# A minibinder against an archaeal SH3 domain-containing protein

An exposed tryptophan on a β-strand marked this site, with leucines, a tyrosine and several arginines around it. The target was an SH3 domain-containing protein from unclassified Candidatus Bathyarchaeota, and the binder was a 76-residue, three-helix miniprotein. All structures and outcomes here were computed, not measured.

Target sequence: MKRQRYRVVKEHRASFPYAMLASEGDEVTVGREDPEMPGWYWCKDGRGIEMWVPSTHLAIDGKKGKFTQDYNSTELDAAVGETVQRLGESLGWIECLNGQWRYGWIPLPKLEHLD

Starting binder: MRSPEEILDELYARKEAGDSGAMHELIRRLNEAARRIREEAVRAGLIRPSERPDDVPVIREANEREAERILRELAR

The two are predicted to dock like this:
């Protein structure tokens, strides 16, 4: 088996200067759904961190959410022409690892599949 | 001795087979190491708080060393 690789075709810069870090089983208050990114919800964790969370990572019951897997909201700054490796995908975003071992999410429209 | 990329291939294959624990731990440890290395570099005056660490060779090398260490620990 091999990891899928992508080339960055549009620059990406992180939208937030902070991140939400959650473990499976952690709880959040679930707020509004992003009108432009279906399935992404604005959540607040027990430390007061507010961030977009994909519904692929939550069991949602009304305003309550519980993580069904670990979540790191960190976005990866990426320049055109860089190669990244896919670690996962959720709702139009790719979890990536770059050539400097930096982890983060990049929107799929900014990536071109190489394999 | 396996290269870091070969170890990553194994962890990814485990994830695809339904055993994602090592990949999740890798991501967690890489994020922690990168944050720590960046904070130390800012304190040491090697980068400004607004500067990308990927553009600084000494930081890139530190991240690479930590990644190799973490991957080898998780491959055991």
């Amino acid at each position: 088996m091999k990891r899928q690789r992508y080339r960055v075709v549009k620059e990406h810069r992180a939208s937030f200067p902070y991140a939400m870090l959650a473990s499976e089983g952690d709880e959040v208050t679930v707020g509004r759904e992003d009108p432009e990114m279906p399935g992404w919800y604005w959540c607040k964790d027990g430390r007061g961190i507010e961030m977009w969370v994909p519904s692929t990572h939550l069991a949602i019951d009304g305003k309550k959410g519980k993580f069904t897997q670990d979540y790191n909201s960190t976005e990866l700054d990426a320049a055109v022409g860089e190669t990244v490796q896919r670690l996962g995908e959720s709702l139009g975003w790719i979890e990536c690892l770059n050539g400097q071992w930096r982890y983060g999410w990049i929107p799929l429209p900014k990536l071109e599949h190489l394999d | 001795m396996r290269s870091p990329e070969e170890i990553l291939d194994e962890l990814y294959a485990r994830k695809e087979a339904g055993d994602s624990g090592a990949m999740h731990e890798l991501i967690r440890r890489l994020n922690e190491a990168a944050r720590r290395i960046r904070e130390e570099a800012v304190r040491a005056g090697l980068i400004r708080p607004s500067e990308r660490p990927d553009d600084v060779p000494v930081i890139r090398e530190a991240n690479e060393r930590e990644a190799e260490r973490i991957l080898r620990e998780l491959a055991r």

In each round, a script made one or more replacements in the best binder so far, called the current lead. Residues belong to the binder unless labelled as the target's.

## Helix 1 and the loop

Round 1 tested P4→L + L8→H in helix 1. P4 rested on target W101, and L8 lay against target R3, L97 and W101. With both replacements, predicted affinity fell. L4 still touched the tryptophan, while H8 kept the old neighbours and added hydrogen bonds to target R3 and Q85. A polar ring may have suited this oily patch poorly, though the two effects could not be separated.

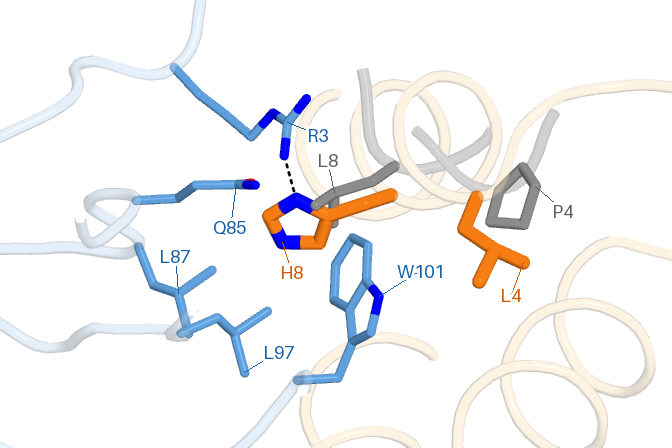
P4→L + L8→H near target R3, L97 and W101, with old side chains in gray, new ones in orange and target residues in blue. Each close-up shows one of several predicted models, with close polar atoms joined by dashes; the text goes by what most predictions agree on, which may be fewer bonds.

Round 2 paired L8→D + A13→L, changing the same leucine and a helix 1 alanine with no stable target contact. Binding would probably be severely compromised. The variant had no reliable docked position, so its contacts could not be read. Burying a carboxylate beside target L97 and W101 was a plausible cause, but A13→L may have contributed.

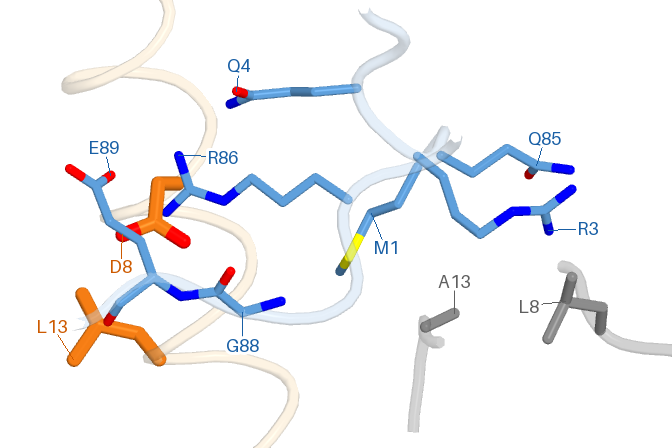
L8→D + A13→L laid onto the earlier design's pose, near target R3, Q85 and R86.

Round 3 made D54→L in the loop, where the aspartate formed a salt bridge with target R102. The variant was predicted to bind more tightly and became the current lead. L54 only grazed target E82, N98 and Q100, so the contacts did not explain the gain. Removing an acid near target E82 might have helped.

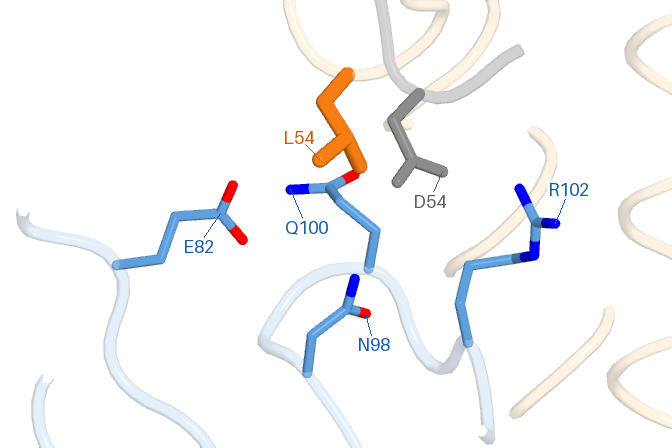
D54→L with target E82, N98, Q100 and R102.

Round 4 tried D9→Y, at a helix 1 aspartate paired with target R3. The prediction classed it as affinity-reducing. Y9 lay against target M1 and the binder shifted, with L8 leaving target R3 and H24 leaving target D70. The lost salt bridge had probably helped hold helix 1 in place.

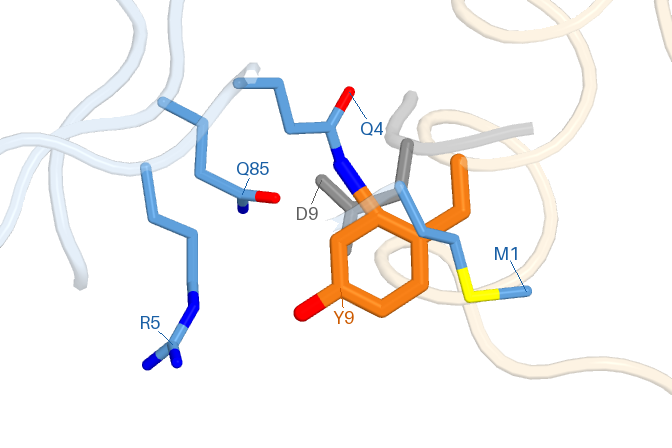
D9→Y near target M1, Q4 and Q85, with the old binder laid onto the new pose.

## Contacts around target D70 and W101

Round 5 brought H24→R to helix 2, where the histidine touched and hydrogen-bonded to target D70. This left the modelled binder less sticky toward the target. R24 did form a salt bridge with target D70, but an exposed ion pair on a long, flexible side chain may have been worth less than the compact ring's fit.

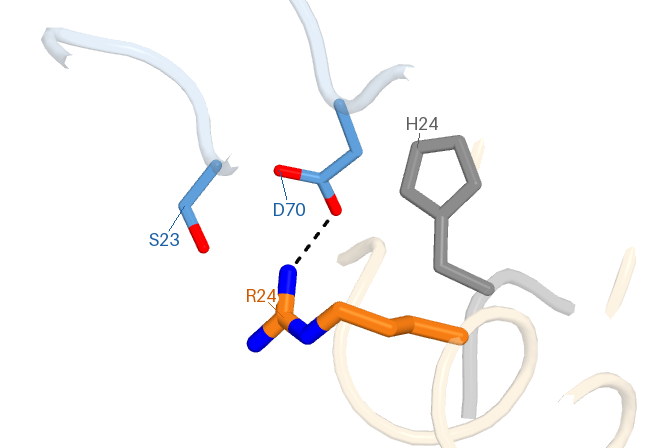
H24→R beside target S23 and D70.

Round 6 combined L8→V + L54→V. L8 sat against target R3, L97 and W101, while L54 skimmed target E82, N98 and Q100. Afterward, computed affinity was lower. V54 touched target Q100, and V8 no longer reached target L97. Valine may have been too short at position 8, although neither replacement was tested alone.

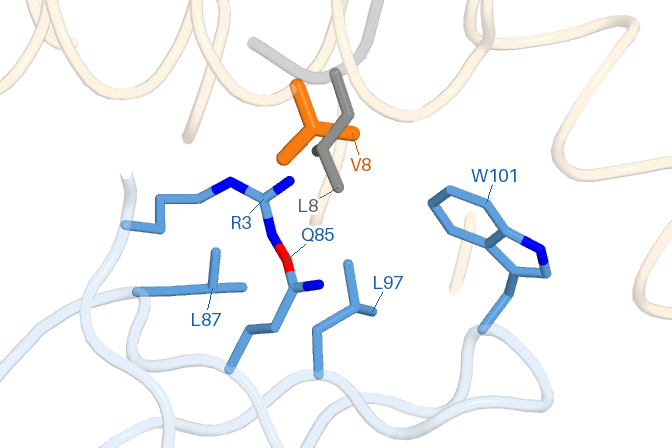
L8→V among target R3, L97 and W101.

Round 7 put L71→M into helix 3, at a leucine lying on target W101. Predicted affinity dropped sharply. M71 still touched the tryptophan, so the contacts gave no clear reason. Branched leucine may have supported the ring better than flexible methionine could.

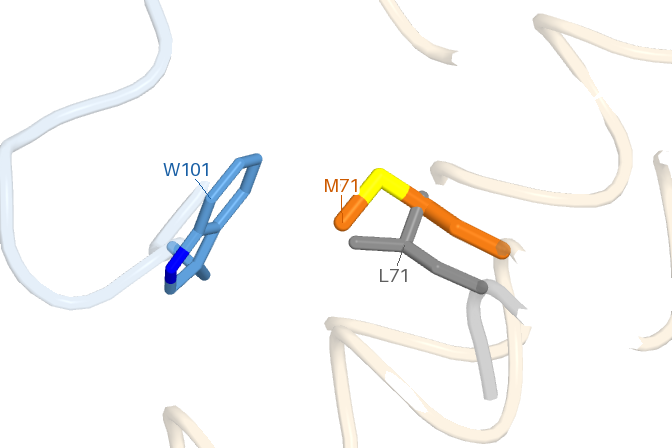
L71→M against target W101.

Round 8 introduced E64→R, at a helix 3 glutamate that also lay against target W101. Binding was expected to improve greatly, and this variant became the current lead. R64 hardly met the ring, but the R52 backbone gained a hydrogen bond to target R13, and L54 settled against target A78 and A79. The benefit may have come from moving an acid off the tryptophan or from reseating the loop.

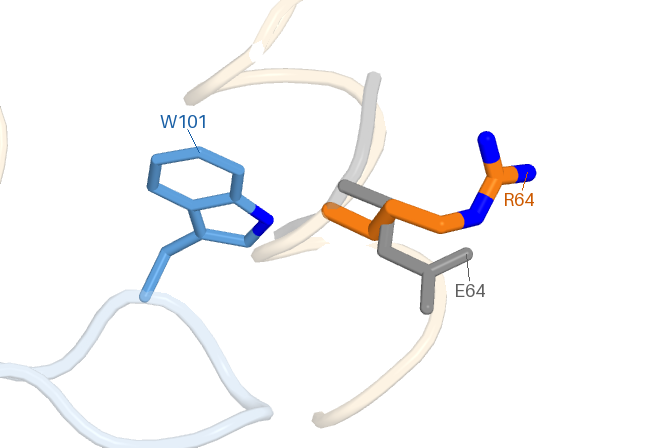
E64→R beside target W101.

## The surface around target L87 and Y103

Round 9 tested M23→Y in helix 2, where methionine rested on target L87. It was flagged as probably far looser than the current lead. Y23 made only glancing contact with that leucine, while helix 1 lost the contacts of L8 with target L97, Y12 with target R3 and K15 with the target L87 backbone. The rigid ring seemed to displace the neighbouring helix.

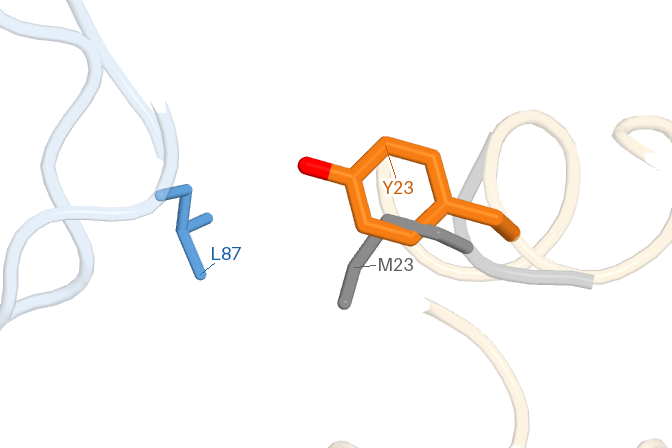
M23→Y next to target L87.

Round 10 made I27→V + R35→D in helix 2. I27 touched target L87 and Y103, and R35 had no lasting target contact. The pair was classed as affinity-enhancing in the prediction and was carried forward as the current lead. V27 kept only target Y103, while D35 formed a salt bridge with target R102. K15 also paired with target E95, and S20 and H24 gained hydrogen bonds to target D70 and the target A22 backbone, although R52 lost its bond to target R13. An acid facing an arginine made chemical sense, but neither replacement could take sole credit.

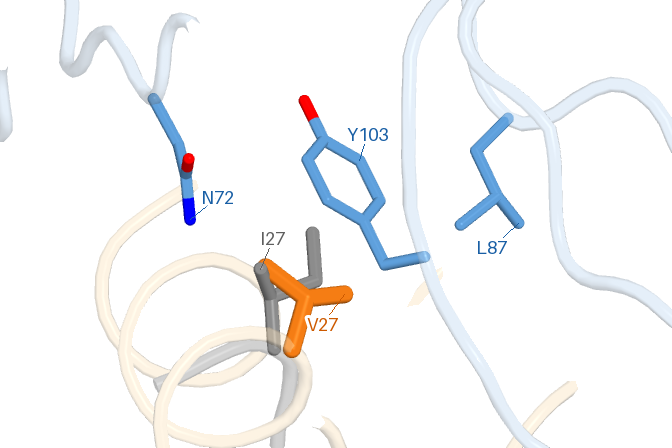
I27→V with target N72, L87 and Y103.

Round 11 joined E10→M + M23→Y. E10, in helix 1, had no consistent target contact, and M23 lay on target L87. The modelled binder became much less sticky. M10 found no partner, and although Y23 touched target L87, L8 lost target L97 and W101 and K15 lost its backbone hydrogen bond. The resemblance to round 9 pointed to the tyrosine.

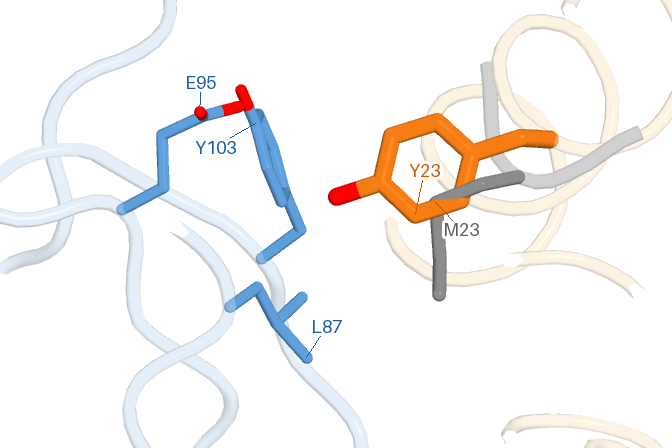
M23→Y with target L87, E95 and Y103.

Round 12 tried Y12→L + R28→I. Y12 in helix 1 touched target M1, R3 and L87 and hydrogen-bonded to target R86, while R28 in helix 2 leaned on target L21. Predicted affinity was about the same afterward, and the current lead stayed. L12 kept target R3 and L87, and I28 kept target L21. Nonpolar contact may have been enough at both positions.

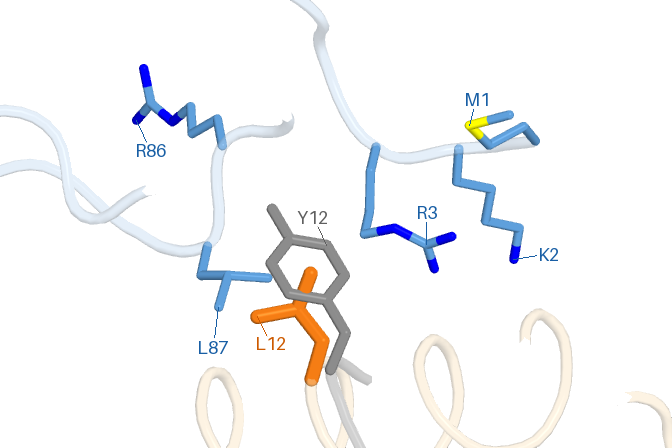
Y12→L near target M1, R3, R86 and L87.

Round 13 returned to M23→Y alone, again changing the methionine on target L87. Computed affinity fell steeply. Y23 touched that leucine and hydrogen-bonded to target E95, but L8 lost target L97 and W101, and E5 lost its salt bridge to target R3. The new bond apparently could not repay the disturbance to helix 1.

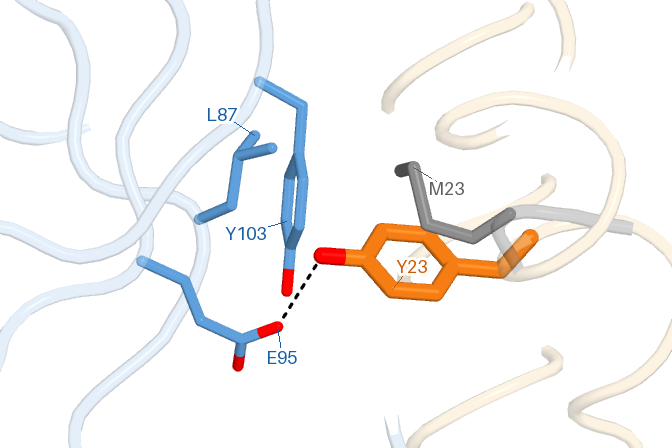
M23→Y alone, among target L87, E95 and Y103.

## The rim and the flank of target W101

Round 14 paired E5→D + R52→A. E5 in helix 1 formed a salt bridge with target R3, and loop residue R52 sat near the like charge of target R13. Predicted binding was essentially untouched, and neither replacement was kept. D5 preserved the bridge, and A52 just brushed target R13. Any repulsion between the arginines had probably been weak.

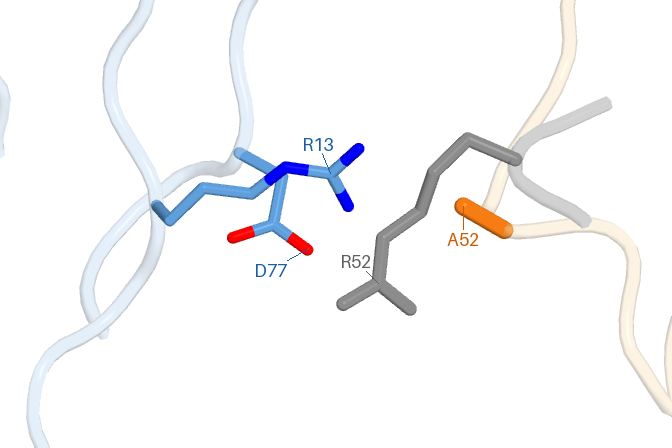
R52→A near target R13 and D77.

Round 15 made R60→L in helix 3, where the arginine lay along target Q100. The variant was probably indistinguishable from the current lead and was not adopted. L60 made the same contact, suggesting that the charge mattered little.

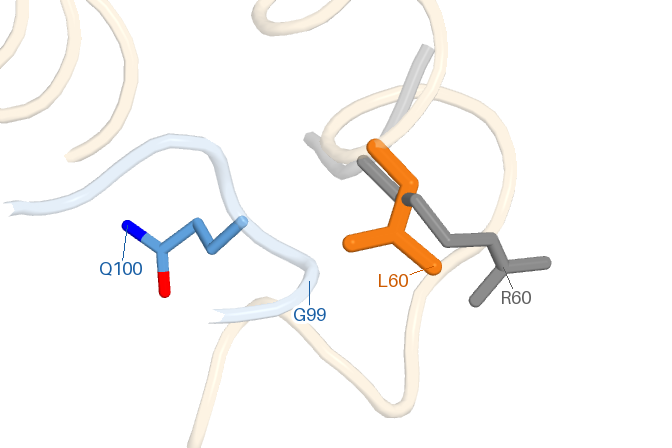
R60→L beside target G99 and Q100.

Round 16 combined E5→D + L30→Q. E5 paired with target R3, and L30 in helix 2 pressed on target W101. The computed result was strongly affinity-reducing. Both contacts persisted with the new residues. Since E5→D had been tolerated in round 14, the likelier cause was the polar amide of Q30 against the tryptophan.

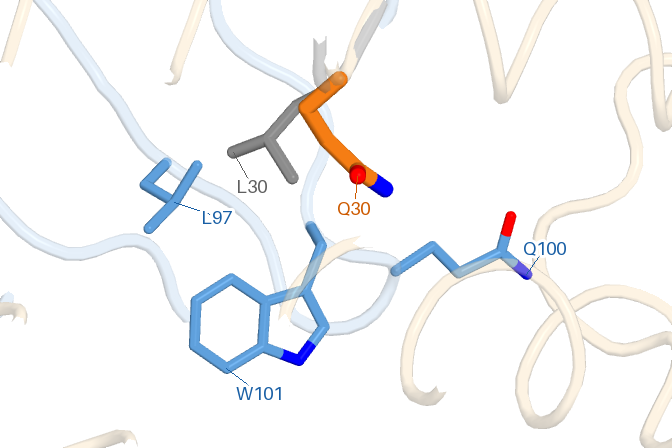
L30→Q with target L97, Q100 and W101.

Round 17 tested R28→I alone, at the arginine resting on target L21. The modelled binder was no more or less sticky, so the current lead stood. I28 also touched target L21, which probably needed only some hydrocarbon beside it.

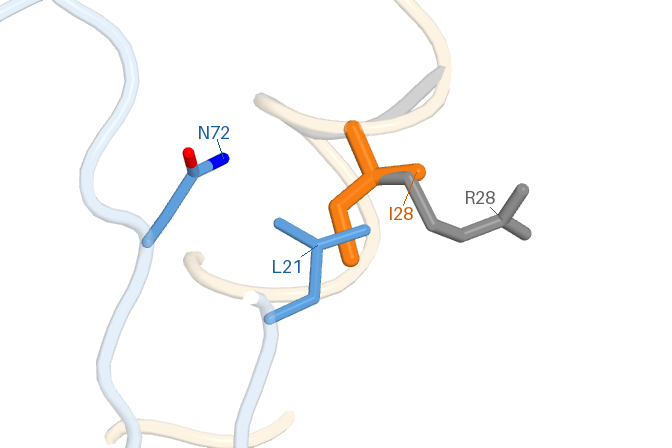
R28→I near target L21 and N72.

Round 18 tried K15→Y in helix 1. The lysine hydrogen-bonded to the target L87 backbone and formed a salt bridge with target E95. Expected affinity was about the same afterward, and the replacement was not kept. Y15 lay against both residues and hydrogen-bonded to target E95. E16 gained a salt bridge to target R86, while L8, S20 and H24 lost contacts, so gains and losses may have cancelled.

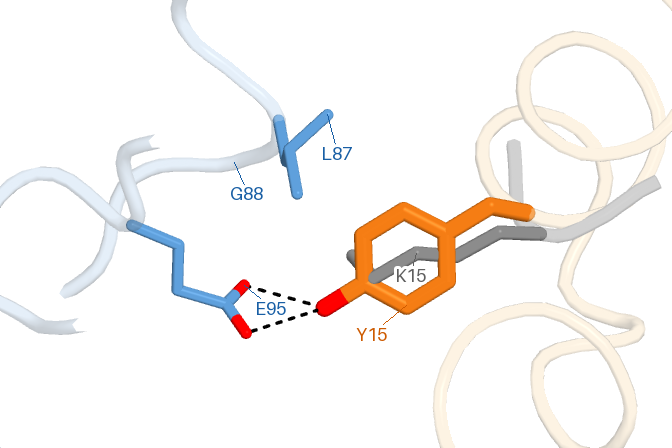
K15→Y with target L87, G88 and E95.

## The final interface

The best design came from round 10 and carried I27→V + R35→D + D54→L + E64→R. It had a confidently modelled interface and was predicted to bind far better than the starting binder.

Final binder: MRSPEEILDELYARKEAGDSGAMHELVRRLNEAADRIREEAVRAGLIRPSERPLDVPVIREANRREAERILRELAR

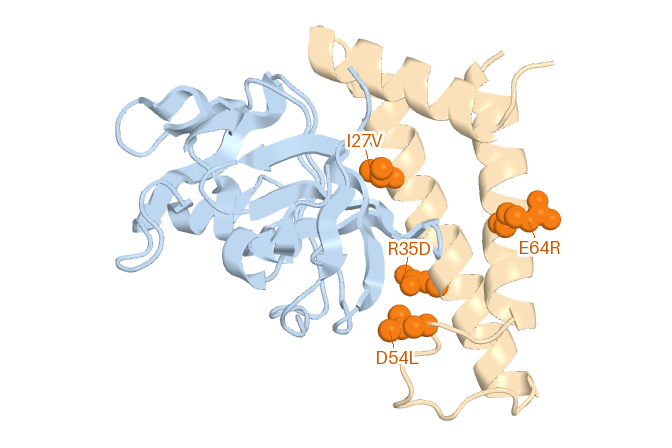
The final complex, with the target in pale blue, the binder in pale orange and side chains that differ from the start as orange spheres.

## What the target wanted

The predictions favored a nonpolar cradle for target W101, made of L8, L30, A67 and L71. Polar or shorter residues at position 8 and glutamine at 30 appeared only in losing pairs, and even methionine at 71 was costly. At nearby position 64, arginine was strongly preferred to glutamate.

Target L87 and Y103 formed a second patch, met by Y12, M23 and V27. Position 23 favored flexible methionine, and tyrosine there was the clearest thing to avoid.

Around these patches, the predictions favored acids facing target R3 at positions 5 and 9, and histidine over arginine at 24. Aspartate at 35, facing target R102, was favored together with valine at 27, whereas position 54 did better with leucine than with an acid reaching that same arginine. Positions 12, 15, 28, 52 and 60 tolerated the replacements tried. Added hydrogen bonds or salt bridges did not raise predicted affinity when they came at the expense of packing on target L97 and W101.